Substitutions in a minibinder against a 2Fe-2S ferredoxin-type domain-containing protein

The binder covers a surface of this 2Fe-2S ferredoxin-type domain-containing protein made up of an exposed strand edge, the loops beside it and the start of the chain. The 94-residue minibinder meets it with two helices, a short strand and flanking loops. All structures and outcomes described here come from computation, and none has been measured.

Target sequence: MFRIEIDNINGKTKSLYAYGDHSILIELEQQNILINHSCRQGHCGSCILQLLSGDVIHQDSIIHLSQGEILACRATPVTDIKIASRN

Starting design: GEEDRRKLEMFRELEELLDRDPYATKKEVVRILNKYRSIPELVRKMKSFVSRAERSRPVSMGGSSSAAFFARVTRNVARARKEKVLLEIRRRQQ

Each variant is compared with the template, the best design so far, which at first is the starting design.

What does M61I do in the loop after the binder's strand? Result: It is predicted to be neutral, and the template stays. Like methionine, isoleucine packs against the target's Leu51, Leu52 and Ser53 and makes a backbone hydrogen bond with Gly54, so either hydrophobic shape seems to fit. Binder Ser64 loses its hydrogen bond to target Asp55 at no apparent cost.

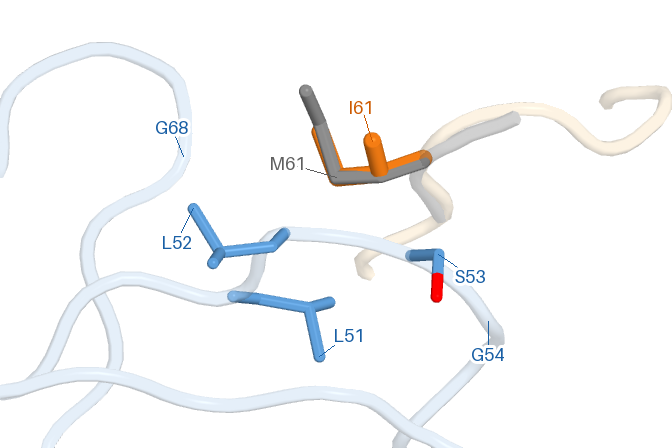
M61I beside target Leu51, Leu52, Ser53 and Gly54, with the old side chain in gray, the new one in orange and target residues in blue. In every panel, a dashed line is a polar contact in that particular model; only those that persist from model to model count as bonds in the text.

How does R52L, in the binder's third helix, fare? Result: Predicted binding is about the same, so Arg52 remains. Leucine gives up arginine's hydrogen bond to target Thr76, keeps the contact with Gln59 and adds one with Ile57. Elsewhere, binder Leu87 reaches target Tyr19, while the backbone bond between binder Arg57 and target His58 disappears. The gains and losses may cancel.

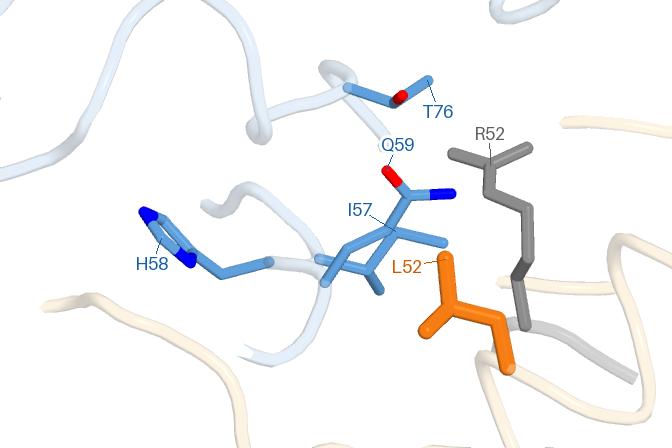
R52L with target Ile57, His58, Gln59 and Thr76.

What about R55K, further along that helix? Result: No change in affinity is expected, and the substitution is set aside. Arginine only grazes target Asp60, and lysine makes no consistent contact. Exchanging one positive side chain for another at the rim probably leaves the interface much as it was.

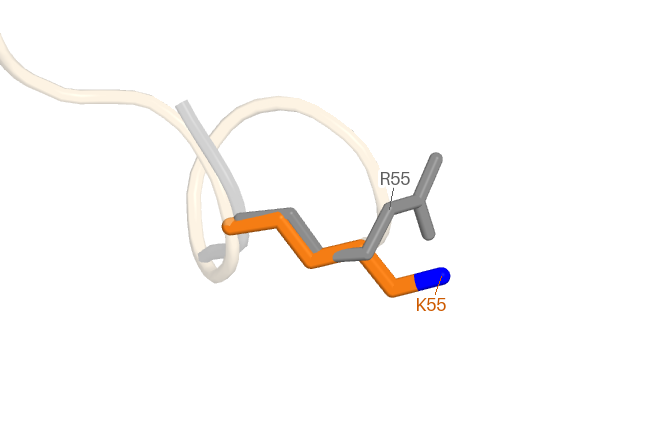
R55K, with no target residue close enough to be drawn.

What happens with N76W in the binder's fourth helix? Result: Predicted binding is far weaker, and Asn76 is retained. Asparagine rests against target Phe2 and hydrogen bonds to the backbone of Val78. With tryptophan, no reliable bound arrangement emerges, so its contacts cannot be described. A plausible inference is that the large ring cannot fit where a compact amide reaches the target's main chain.

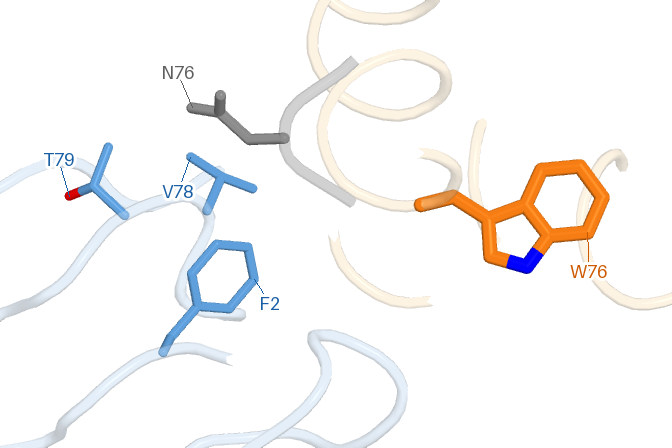
N76W laid onto the earlier design's pose, near target Phe2, Val78 and Thr79.

What is the effect of S56H, just before the binder's strand? Result: The variant performs on a par with the template in silico and is not adopted. Histidine keeps serine's contact with target Ile57 and adds a hydrogen bond to the backbone of Val56. Binder Arg57 and Val59, however, lose their backbone bonds to target His58 and Val56, while the fourth helix gains contacts with target Tyr19 and Asp21. The interface appears to rearrange without a net gain.

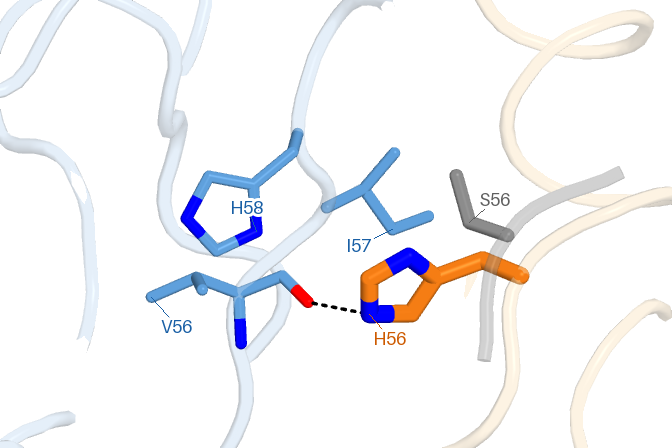
S56H near target Val56, Ile57 and His58, with the old binder laid onto the new pose.

How does F49M play out in the third helix? Result: It is predicted to impair binding, so Phe49 stays. The phenyl ring lies against target Ile57 and Val78, whereas methionine only brushes Gly20 and Ile57. The backbone bonds of binder Arg57 and Val59 also vanish, although binder Arg81 gains a salt bridge to target Asp21. Those backbone bonds were lost without penalty in S56H, which points to the missing ring as the likelier cause: a flexible chain may cover this hydrophobic patch less well.

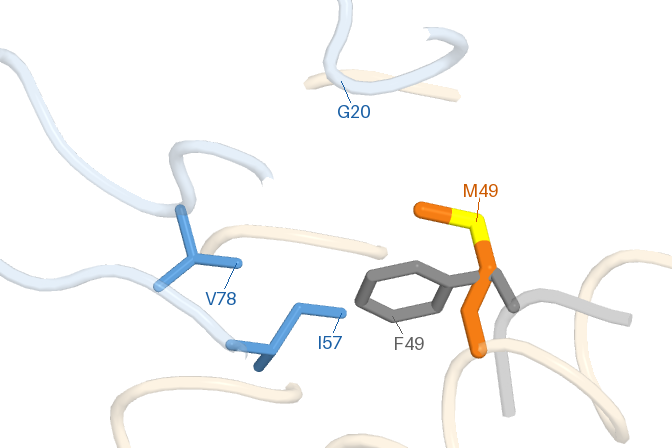
F49M with target Gly20, Ile57 and Val78.

What follows from E83Q, late in the fourth helix? Result: The prediction is neutral, and the template is unchanged. Glutamine preserves the hydrogen bond to the backbone of target Met1, though it no longer packs against that residue. The negative charge appears dispensable.

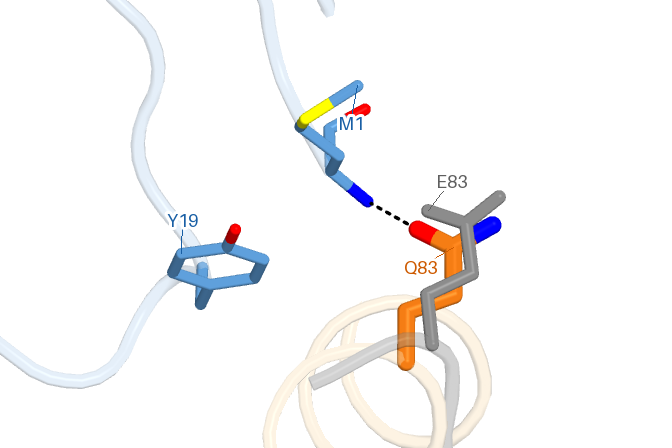
E83Q with target Met1 and Tyr19.

Where does V73A, also in the fourth helix, lead? Result: It outperforms the template in silico and takes its place. Alanine still touches target Val78, as valine did, and new contacts appear elsewhere: binder Ala53 with target Ile57, binder Ser56 with target His58, and binder Phe69 with target Asp55. The smaller side chain may let the surrounding binder settle closer to the target's strand.

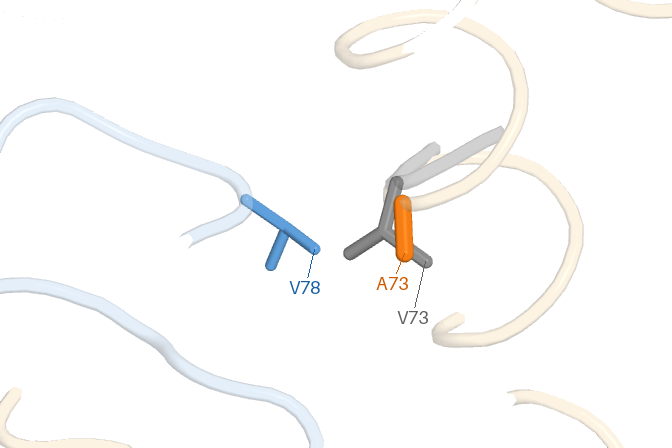
V73A beside target Val78.

What does K84H do on the V73A template? Result: Affinity is expected to hold steady, and Lys84 is kept. Histidine still packs on target Tyr19 but lacks lysine's salt bridge to Asp21. Binder Lys45 pairs with that aspartate instead, which may compensate. Among other shifts, binder Phe69 loses contact with target Asp55 and binder Ala80 with target Tyr19.

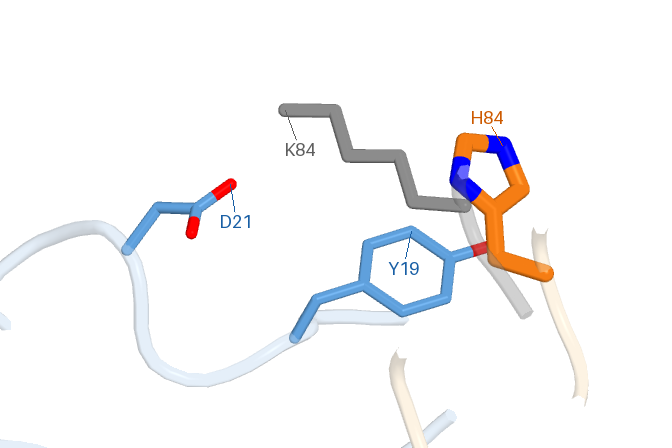
K84H with target Tyr19 and Asp21.

How does the third helix respond to A53W? Result: Predicted binding is essentially unchanged, so the variant goes no further. Alanine touches target Ile57, but tryptophan finds no stable partner on the target, suggesting that its bulk is accommodated outside the interface. Binder Arg55 gains a backbone bond with target Asp60, while binder Ser56 loses touch with target His58.

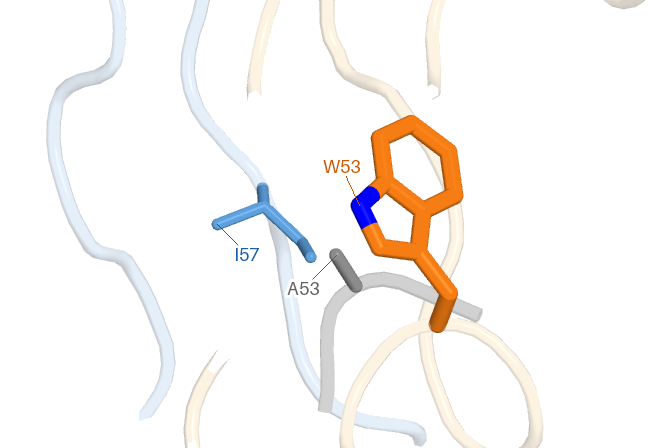
A53W near target Ile57.

What comes of E83H, another substitution facing the start of the target chain? Result: It is predicted to be neutral and is not carried forward. Histidine packs against target Met1 without glutamate's hydrogen bond to the backbone. Binder Arg52 bonds to target Thr76, and binder Arg81 forms a salt bridge with target Asp21. Taken with E83Q, this suggests that position 83 can spare either its packing or its hydrogen bond.

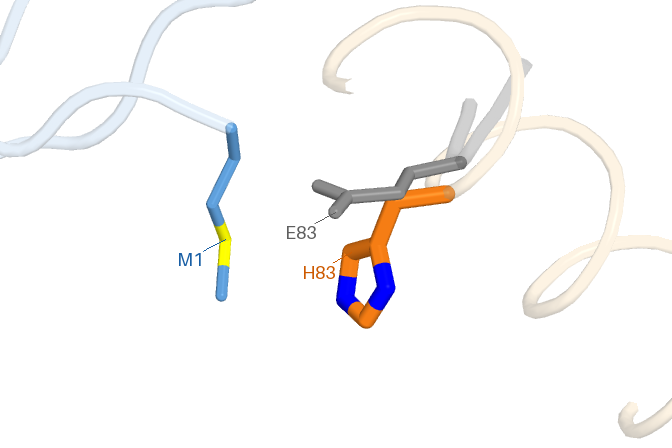
E83H beside target Met1.

What is the outcome of A80G in the fourth helix? Result: This substitution is expected to reduce affinity, and Ala80 remains. Alanine's methyl group sits against target Phe2 and Tyr19, while glycine makes only glancing contact with Met1 and Tyr19. Binder Val77 also loses target Val78, and new contacts from binder Arg57 and Arg81 do not make up the difference. Removing the methyl probably leaves a gap beside the aromatic rings, and glycine may loosen the helix too.

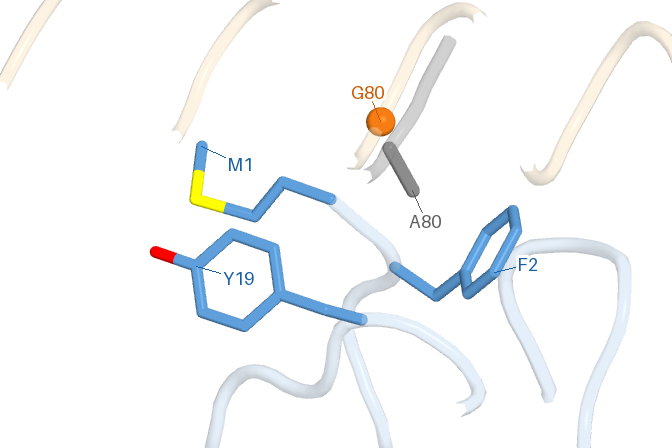
A80G with target Met1, Phe2 and Tyr19.

How does S60T behave in the binder's strand? Result: It matches the template in silico, and serine stays. Serine hydrogen bonds to target Asp55, whereas threonine simply packs against it, and binder Met61 gains a contact with target Gly68. Threonine generally suits strands, which may help offset the missing bond.

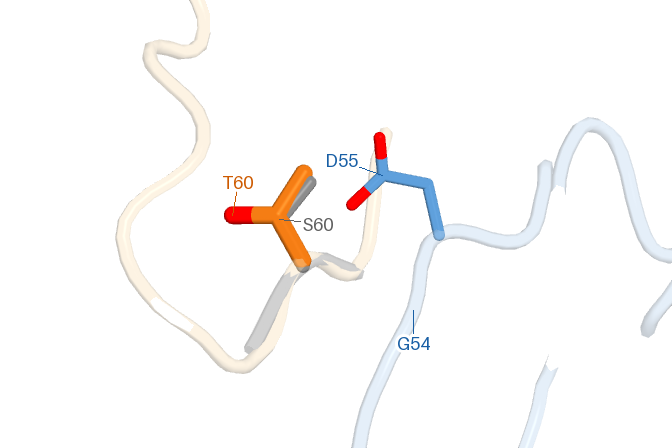
S60T with target Gly54 and Asp55.

What does R52L do now that the template carries V73A? Result: It is predicted to improve binding, and V73A/R52L becomes the template. Here arginine only packs on target Gln59 and has no bond to Thr76 to lose. Leucine keeps Gln59 and adds hydrophobic contact with Ile57, which binder Ala53 no longer touches. Binder Arg57, Met61 and Ala80 gain packing on target His58, Gly68 and Met1, respectively. Unlike in the earlier R52L variant, the backbone bond to target His58 survives. Leucine thus seems to bring similar packing at a lower cost in this background.

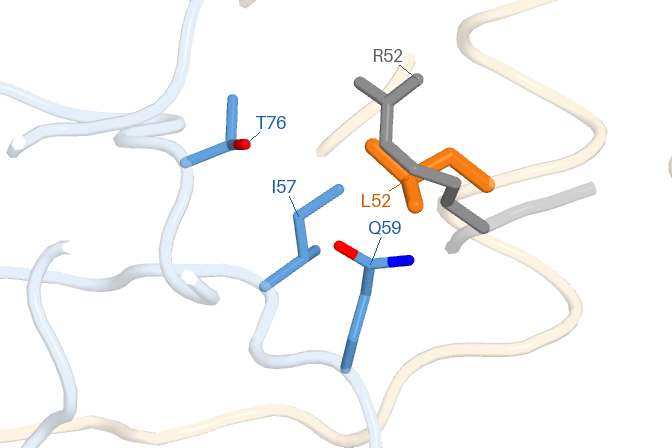
R52L with target Ile57, Gln59 and Thr76.

What happens when R57E reverses a charge in the binder's strand? Result: The variant underperforms in silico, so Arg57 is retained. Arginine packs against target His58 and shares a backbone hydrogen bond with it, while glutamate scarcely reaches it. Binder Ser56 also loses target Ile57 and His58, and contacts shift along the fourth helix. Any of these side chains leaves the backbone able to bond, so the loss suggests that arginine helps position this end of the strand, perhaps through its length or its charge.

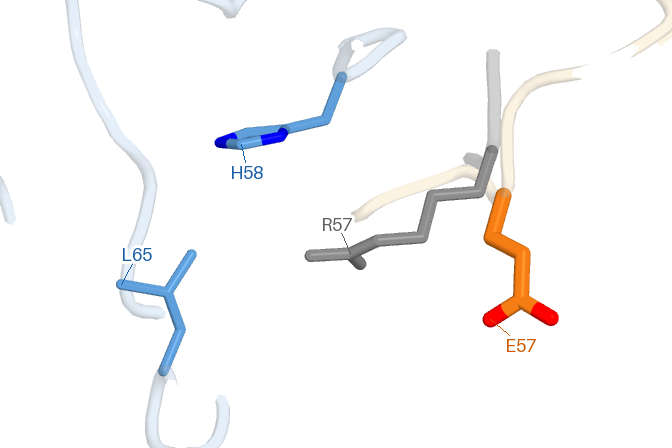
R57E with target His58 and Leu65.

How does M61I fare on the V73A/R52L template? Result: Predicted binding again stays level, and methionine is kept. Isoleucine maintains the packing on target Leu51, Leu52 and Ser53 and the backbone bond with Gly54. It lacks methionine's contact with target Gly68, which appears to contribute little.

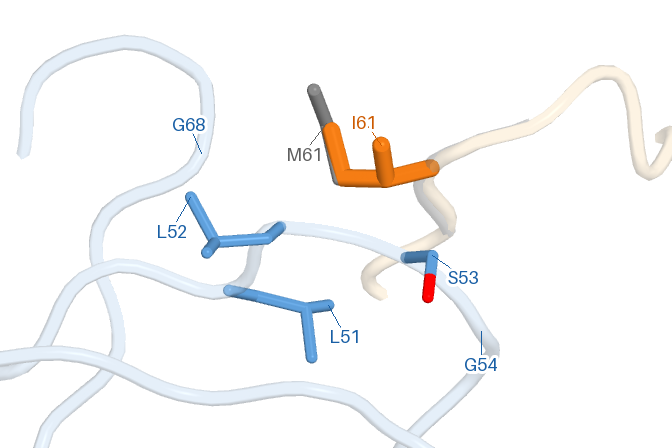
M61I with target Leu51, Leu52, Ser53, Gly54 and Gly68.

What does S66G do in the loop leading to the fourth helix? Result: It is predicted to be neutral, leaving the template as it is. Neither serine nor glycine makes lasting contact with the target, and any added flexibility seems to be tolerated.

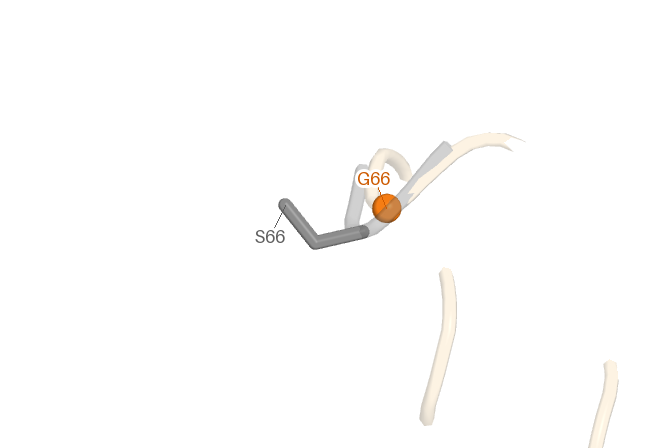
S66G, with no target residue near enough to be shown.

The best design overall is V73A/R52L. Its predicted binding is stronger than that of the starting design, and its interface is modelled with confidence.

Final design: GEEDRRKLEMFRELEELLDRDPYATKKEVVRILNKYRSIPELVRKMKSFVSLAERSRPVSMGGSSSAAFFARATRNVARARKEKVLLEIRRRQQ

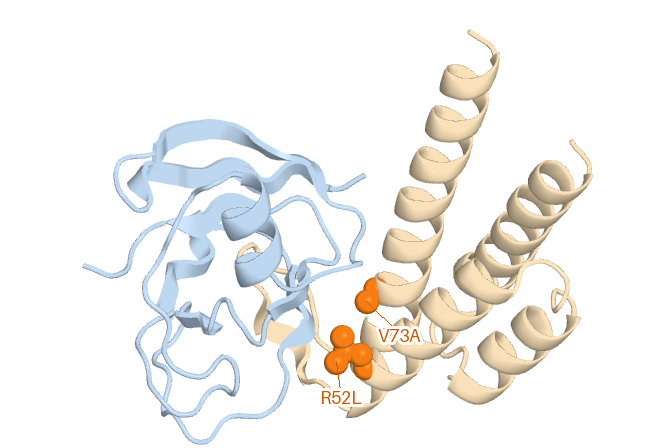
The final complex, with the target in pale blue, the binder in pale orange and the side chains changed by V73A/R52L as orange spheres.

What, then, does this target want from a binder? The predictions favor pairing with its strand edge through backbone bonds from binder Arg57, Val59 and Met61 to target His58, Val56 and Gly54. Arginine is preferred to glutamate at binder position 57, and methionine or isoleucine serves at 61. Val59, never varied, supplies hydrophobic packing on target Leu51, Val56, His58 and Ile70.

Around target Ile57 and Val78, the predictions favor nonpolar side chains of suitable size: an aromatic ring at binder position 49, a small alanine at 73 and, with that alanine present, leucine at 52. Near target Phe2 and Tyr19, they favor the compact, hydrogen-bonding Asn76 and the methyl group of Ala80. Binder Arg81 and Lys84 complement target Asp21, though the lysine is replaceable, and binder positions 53, 55, 56, 60, 66 and 83 tolerate the alternatives tried. The substitutions to avoid, by these predictions, are methionine at 49, glutamate at 57, glycine at 80 and, above all, tryptophan at 76.